# Mutating a minibinder against DNA polymerase III subunit chi

The target is DNA polymerase III subunit chi from Alphaproteobacteria.

Target sequence: MSKKLPEIFFYKLKNTSSELFLINLIEKSINNNWNSVVLTDNIERMEEINDLLWTYNETSFLPHGSQNDKNREHHKIYLTCEEENPNKSNIIFSIDGILINNMKYWERCVYIFNEQNLKIVDQFELYKNQINLSDYSLKSFEQDINSKWINSN

Starting binder sequence: PPRISEESLKEFIEYLLQLAKEDPEFAEEFEKLIQELISASPNPDKLTAAFRSAKRRAREIKRRMRER

Backbone model:
């Protein structure tokens, strides 16, 4: 029996909000009792995601905090611009094309990006082809013209 | 109009309680939100309205905490 490898998921979106898709995945992670980290490019972007978590659904609440908070350890969802894990998360999300440096640390790394950002698409296609499949379990998903999911590996 | 689920309400109250414990400077403000949610709880429509208001106000309190 081999050990379970760290997972790397790529989600290439078509005409779908990266931010709302991220929130849907976070909800699924919470329902599986996983804490999560969200890695963003900068503080301004982090605050946009933070604001969306407060407002995306008027009748629900996803408990979250950020690197601006004093007490970082208690949040189920932690937003940050630095690769860190203060809340004992299993999964890290990258939404802005930021590469995760220590992917073996996480049980799952998730890259979410929009197909219209051609620079990020080219970056991830090159990166994906360089990942050693003896070290990682890799899955790629993309949407078709109707925004339906297909597994593109 | 949709109503708040018991799970979402519980998670929000626990979040407010944790914030109140961890920051004495703002604890009374978070505790006031909890009291308003409890006071509204017998009526589901009042509770849902109180929840929307409490979320907006908690977000504002958090903004002030960052800016101090």
């Amino acid at each position: 029996m081999s050990k379970k490898l760290p997972e790397i998921f790529f989600y290439k979106l078509k005409n779908t909000s990266s931010e709302l898709f991220l929130i849907n995945l976070i909800e699924k992670s919470i329902n599986n009792n996983w804490n999560s980290v969200v890695l963003t490019d900068n503080i301004e972007r982090m605050e946009e995601i933070n604001d969306l978590l407060w407002t995306y659904n008027e009748t629900s609440f996803l408990p979250h905090g950020s690197q601006n908070d004093k007490n970082r350890e208690h949040h189920k969802i932690y937003l940050t611009c630095e690769e860190e894990n203060p809340n004992k998360s299993n999964i890290i999300f990258s939404i802005d094309g930021i590469l995760i440096n220590n992917m073996k640390y996480w049980e799952r790394c998730v890259y979410i990006f929009n197909e219209q950002n051609l620079k990020i698409v080219d970056q991830f296609e090159l990166y994906k082809n360089q990942i050693n499949l003896s070290d990682y379990s890799l899955k790629s998903f993309e949407q078709d013209i109707n925004s339906k999911w297909i597994n593109s590996n | 109009p949709p109503r708040i689920s018991e799970e979402s309400l519980k998670e929000f109250i626990e979040y407010l309680l944790q914030l109140a414990k961890e920051d004495p400077e703002f604890a009374e403000e978070f505790e006031k939100l909890i009291q308003e949610l409890i006071s509204a709880s017998p009526n589901p429509d009042k509770l849902t309205a109180a929840f929307r208001s409490a979320k907006r106000r908690a977000r504002e309190i958090k903004r002030r905490m960052r800016e101090r």

All structures and binding effects described here are computed estimates, presumably reasonable but not measured.

## Round 1: p.Glu11Tyr, p.Phe12Tyr, p.Phe51Tyr and p.Arg52Pro

In binder helix 1, Glu11 touches the target's Pro63 and forms a salt bridge with its Lys76, while Phe12 meets its Phe61. In helix 3, Phe51 covers target residues Thr59, Ser60 and Phe61, and Arg52 leans on target Glu58. With all four replaced, computed binding drops sharply and no reliable pose emerges. Proline may disrupt the helix, but its effect cannot be separated from the others.

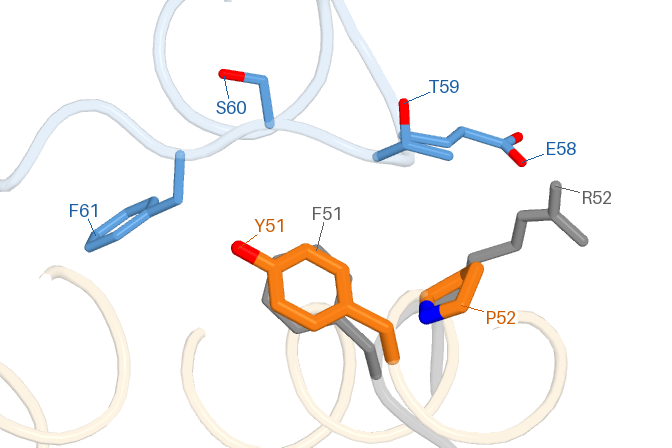
Mutations p.Phe51Tyr and p.Arg52Pro beside target Glu58, Thr59, Ser60 and Phe61, with old side chains gray, new ones orange and target residues blue. In every panel, a dashed line is a polar contact in that particular model; some don't hold up in repeat predictions, and the text doesn't count them.

## Round 2: p.Glu11Ser and p.Arg52Glu

These mutations replace the binder's partners for target Pro63 and Lys76 (Glu11) and for target Glu58 (Arg52). The variant ranks worse. Ser11 only grazes Pro63 and loses the salt bridge, while Glu52 brings negative charge close to Glu58. Either electrostatic change could be responsible.

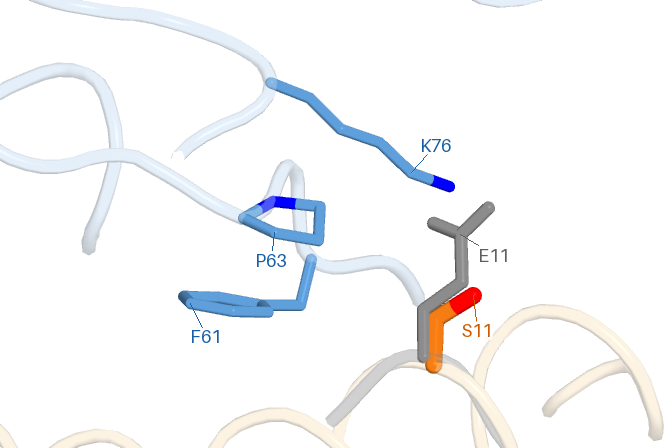
Mutation p.Glu11Ser with target Phe61, Pro63 and Lys76.

## Round 3: p.Glu22Met

Glu22, in binder helix 1, hydrogen-bonds to the target's Asn71 and His74. Methionine here gives a poorer predicted binder. It still rests against Asn71 but makes neither hydrogen bond, suggesting that this polar patch prefers a side chain with a polar tip.

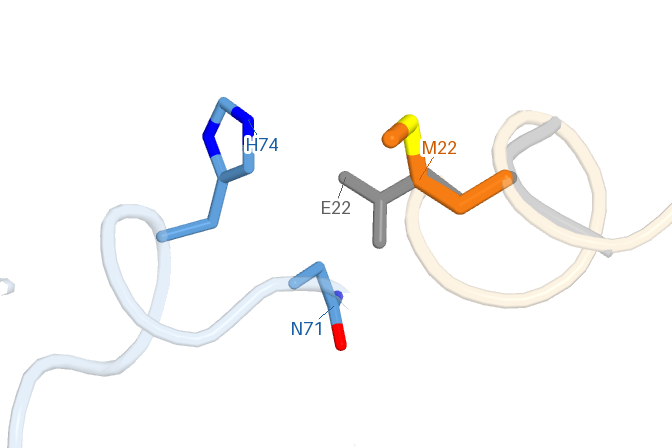
Mutation p.Glu22Met with target Asn71 and His74.

## Round 4: p.Phe51Asn and p.Lys55Ser

Binder Phe51 lies across the target loop from Thr59 to Phe61. One helical turn away, Lys55 hydrogen-bonds to the target backbone at Trp54, Asn57 and Ser60. The pair of mutations is predicted to impair binding severely, and the binder's placement becomes uncertain. The shorter side chains probably supply neither the ring's surface nor the lysine's reach.

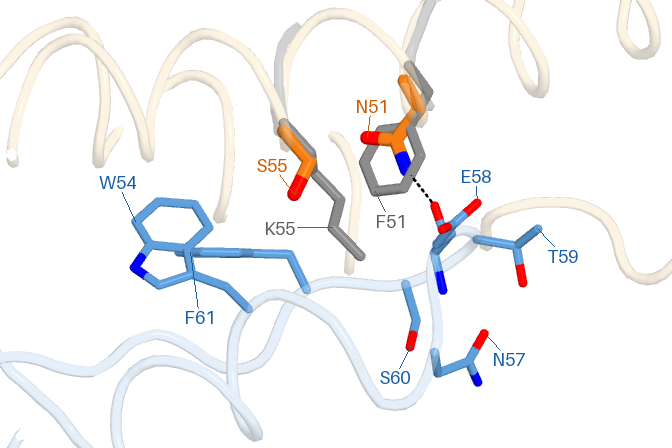
Mutations p.Phe51Asn and p.Lys55Ser with target Trp54 and Asn57 through Phe61.

## Round 5: p.Tyr15Leu and p.Lys55Arg

Tyr15, in binder helix 1, sits against the target's Trp54 and Phe61 and hydrogen-bonds to its His64 backbone. It changes together with the backbone-binding Lys55. This design ranks far worse, with no dependable pose. Leucine gives up aromatic packing, and arginine's broad tip may not fit where lysine's amine does; either could suffice.

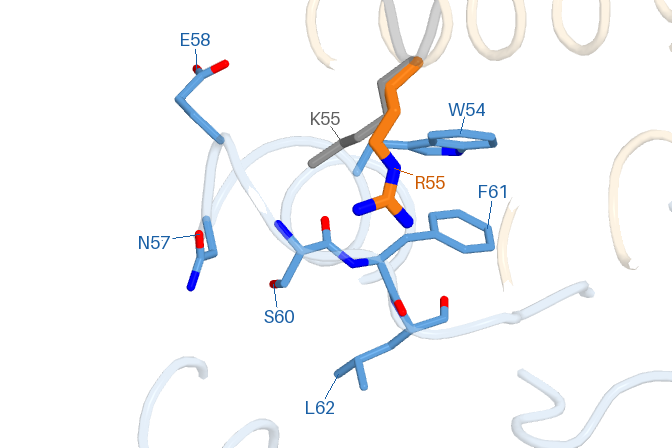
Mutation p.Lys55Arg, with the variant overlaid on the earlier pose, near target Trp54, Asn57, Ser60 and Phe61.

## Round 6: p.Phe12Leu and p.Arg59Lys

Binder Phe12 contacts target Phe61, while Arg59, in helix 3, lies on target Trp54 and pairs with target Asp51. Computed binding is essentially unchanged, so the incumbent, still the starting design, stays. Leu12 keeps the Phe61 contact, and Lys59 keeps Trp54 but loses the salt bridge. Retained nonpolar packing may be enough, perhaps helped by small gains at binder Ile4 and Glu11.

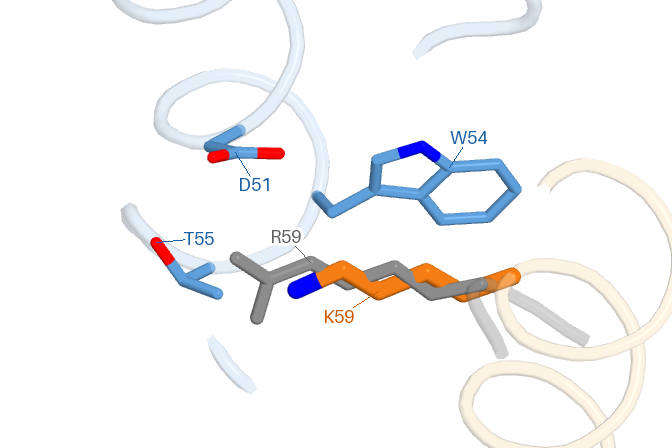
Mutation p.Arg59Lys with target Asp51, Trp54 and Thr55.

## Round 7: p.Phe12Tyr and p.Glu22Asp

Both mutations fall in binder helix 1, where Phe12 meets target Phe61 and Glu22 bonds to target Asn71 and His74. The modelled interface deteriorates markedly. Tyr12 touches Trp54 as well as Phe61, but the shorter Asp22 reaches only Asn71, and binder Phe51 loses Phe61. An added hydroxyl may unsettle the aromatic cluster, although the lost His74 bond could also matter.

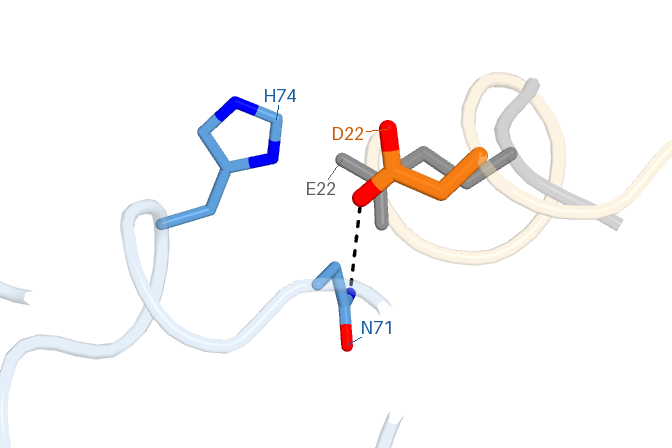
Mutation p.Glu22Asp with target Asn71 and His74.

## Round 8: p.Arg3Glu, p.Ile4Val, p.Arg59Glu and p.Lys62Arg

Arg3 and Ile4, in the binder's N-terminal loop, only brush target Thr59. In helix 3, Arg59 and Lys62 form salt bridges with target Asp51 and Asp69, respectively. Computed binding goes down steeply, and no convincing complex is found. The charge reversal facing Asp51 is a plausible culprit, though it is not tested alone.

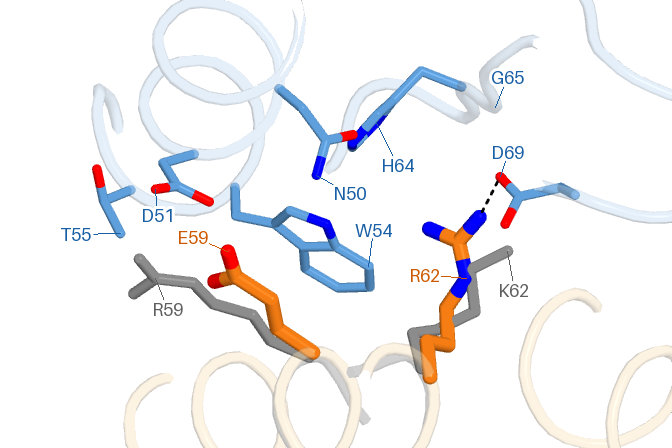
Mutations p.Arg59Glu and p.Lys62Arg near target Asp51, Trp54 and Asp69.

## Round 9: p.Ile4Leu and p.Arg52Ile

Binder Ile4 makes marginal contact with target Thr59, and Arg52 rests on target Glu58. The variant is a better predicted binder and becomes the incumbent. Leu4 now settles against Thr59, and Ile52 spans both Glu58 and Thr59. Fuller nonpolar coverage of this loop probably outweighs binder Phe51's lost contact with target Phe61, though neither mutation can be credited separately.

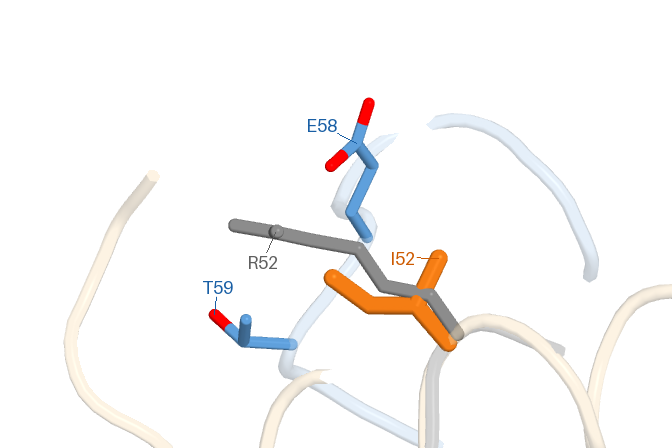
Mutation p.Arg52Ile with target Glu58 and Thr59.

## Round 10: p.Tyr15Phe

In the incumbent, Tyr15 touches the target's Trp54 and Phe61 but no longer shows its backbone hydrogen bond. Removing the hydroxyl is predicted to improve binding, and the mutation is kept. Phe15 retains both aromatic partners and adds target Pro63, while binder Lys55 gains contact with Phe61. A wholly nonpolar ring apparently sits better in this hydrophobic patch.

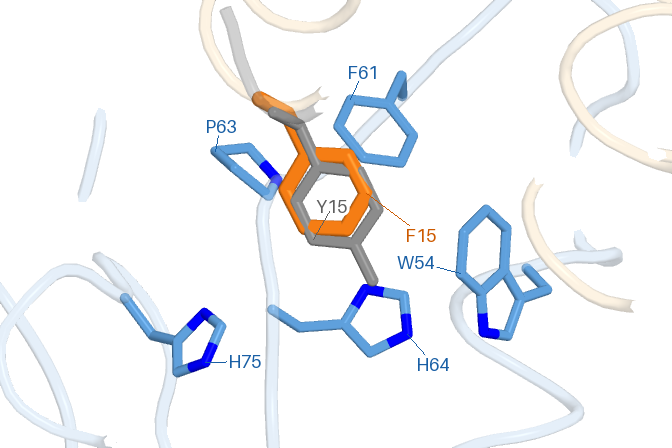
Mutation p.Tyr15Phe near target Trp54, Phe61, Pro63 and His64.

## Round 11: p.Gln18Leu and p.Lys62Arg

Gln18, in binder helix 1, lies against target His74, and Lys62 pairs with target Asp69. The design ranks about level with the incumbent and is not adopted. Leu18 preserves the His74 contact, while Arg62 keeps the salt bridge and adds packing against Asp69 and target Trp54. Why the added contact brings no benefit is unclear.

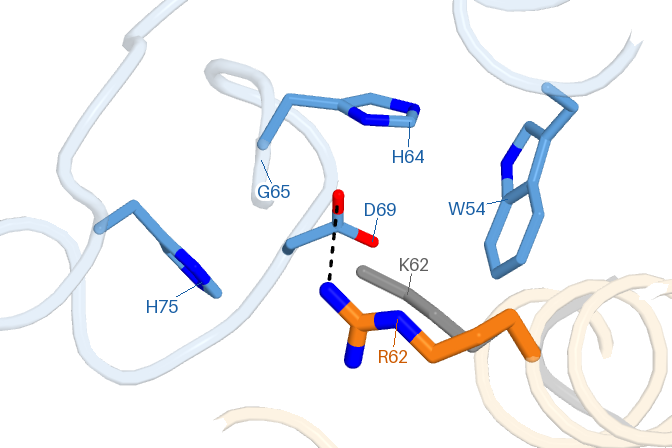
Mutation p.Lys62Arg near target Trp54 and Asp69.

## Round 12: p.Lys55Tyr

Binder Lys55 bonds to the target backbone at Trp54, Asn57 and Ser60, and touches its Phe61. Tyrosine makes a much poorer predicted binder, with no well-defined position on the target. Lysine's small, charged amine can donate hydrogen bonds to clustered backbone carbonyls, which a rigid phenol probably cannot imitate.

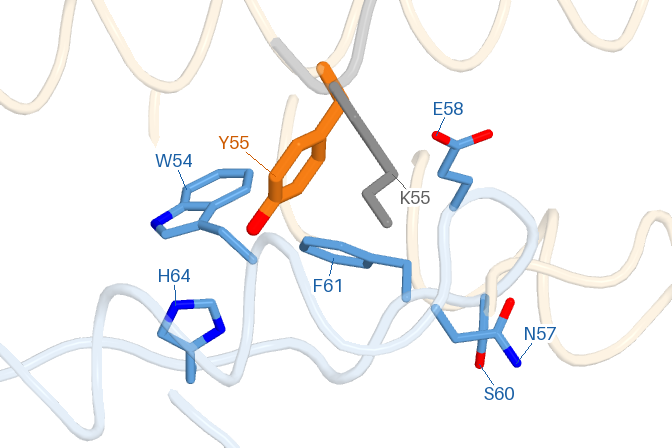
Mutation p.Lys55Tyr, with the variant overlaid on the earlier pose, near target Trp54, Asn57, Ser60 and Phe61.

## Round 13: p.Leu4Val, p.Gln18Leu, p.Glu22Lys and p.Lys62Arg

In the incumbent, Leu4 touches target Thr59, Gln18 target His74 and Glu22 target Asn71, while Lys62 pairs with target Asp69. Computed binding goes up, and all four mutations are carried forward.

Val4 only skims Thr59, Leu18 keeps His74, and Lys22 lies along both Asn71 and His74. Arg62 again engages target Trp54 and Asp69, and binder Arg66 gains a salt bridge to that same aspartate. Because the mutations at 18 and 62 were neutral together in round 11, the gain probably involves Val4 or Lys22, the latter being likelier given its added contact.

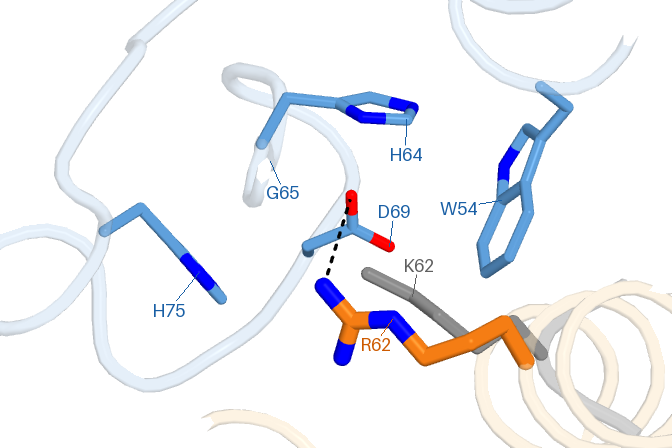
Mutation p.Lys62Arg with target Trp54, His64, Gly65, Asp69 and His75.

## Round 14: p.Arg3Phe

Arg3, in the binder's N-terminal loop, scarcely reaches target Thr59. Phenylalanine leaves predicted binding about where it was, and the incumbent stands. The ring finds no lasting partner, so this position seems to lie outside the working interface.

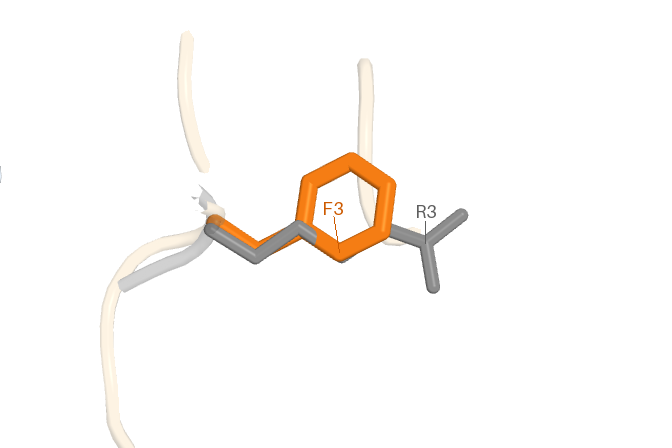
Mutation p.Arg3Phe, with no target residue near enough to be drawn.

## Round 15: p.Phe12Glu

Binder Phe12 rests on the ring of target Phe61. With glutamate in its place, the design ranks far worse and cannot be placed reliably. Burying a carboxylate against an aromatic surface is likely to be costly, whereas the nonpolar leucine of round 6 was tolerated.

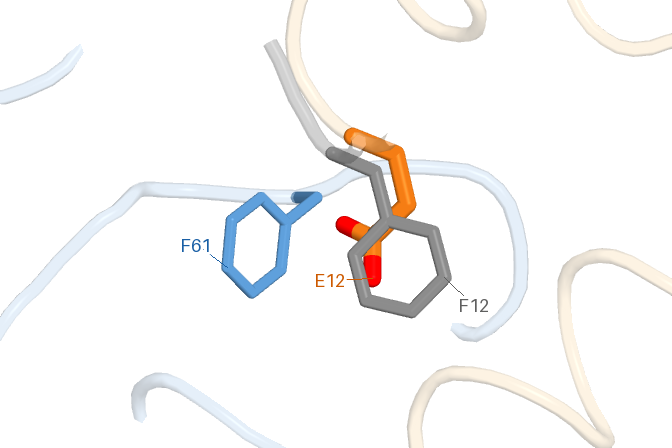
Mutation p.Phe12Glu, with the variant overlaid on the earlier pose, beside target Phe61.

## Round 16: p.Phe15Val and p.Arg59Ser

Binder Phe15 contacts the target's Trp54, Phe61 and Pro63, while Arg59 lies on Trp54 and pairs with target Asp51. The modelled interface deteriorates badly. Val15 loses Pro63, Ser59 loses the salt bridge, and binder Leu18 and Lys22 come away from the target's Asn71 and His74 patch. New contacts from binder Ser8, Phe12 and Leu19 suggest that helix 1 shifts to fill the vacated space.

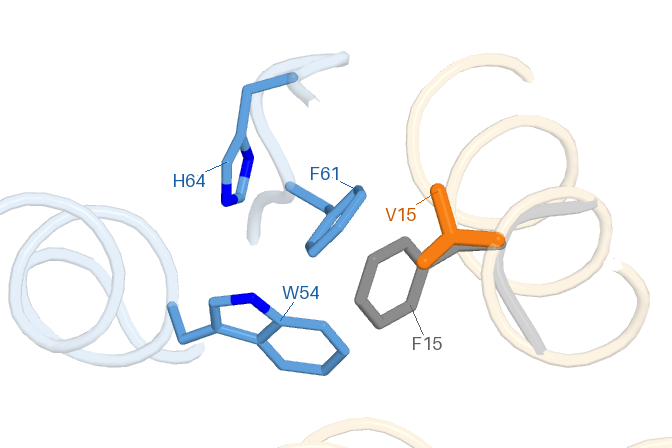
Mutation p.Phe15Val, with the old binder overlaid on the new pose, near target Trp54, Phe61 and His64.

## Round 17: p.Phe51Ala

Binder Phe51 covers target Thr59, Ser60 and Phe61. Trimming it to alanine lowers computed binding substantially. Ala51 holds no stable contact, and binder Ser8, Glu11 and Lys22 also lose packing, so the ring probably helps seat both helices.

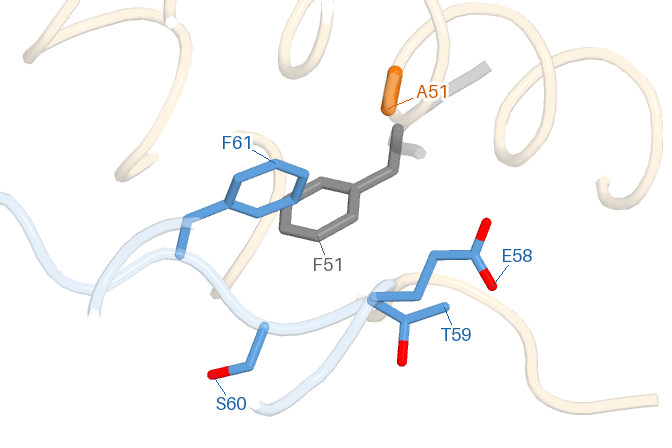
Mutation p.Phe51Ala with target Glu58, Thr59, Ser60 and Phe61.

## The resulting design

The best design is that of round 13, which ranks far better than the start and has a confidently predicted interface. Relative to the start, it carries p.Ile4Val, p.Tyr15Phe, p.Gln18Leu, p.Glu22Lys, p.Arg52Ile and p.Lys62Arg.

Final binder sequence: PPRVSEESLKEFIEFLLLLAKKDPEFAEEFEKLIQELISASPNPDKLTAAFISAKRRAREIRRRMRER

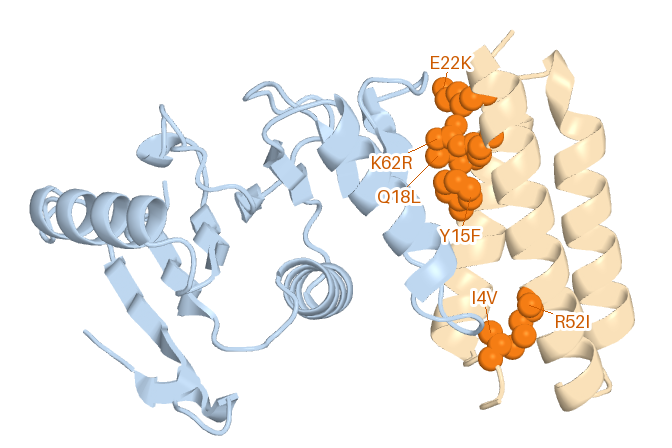
The whole final complex, with the target pale blue, the binder pale orange and side chains that differ from the start as orange spheres.

## What the target wants from a binder

The predictions favor a hydrophobic core built around the target's Trp54 and Phe61. On the binder, this means phenylalanine at 15 and 51 and a nonpolar residue at 12, where leucine also appears acceptable. Lysine at 55 anchors the target backbone, and every design that replaces it ranks far worse.

Around this core, the favored binder has isoleucine at 52 over target Glu58 and Thr59, and glutamate at 11 facing target Lys76. Long basic side chains at 59, 62 and 66 face target Asp51 and Asp69. A long side chain with a polar tip, such as lysine, suits position 22 beside target Asn71 and His74, while positions 3 and 18 appear more permissive.

The predictions argue against shrinking the core aromatics or placing charge at 12. Less certainly, because these mutations came with others, they also disfavor tyrosine at 12, proline at 52 and acidic residues opposite the target's Asp51 or Glu58.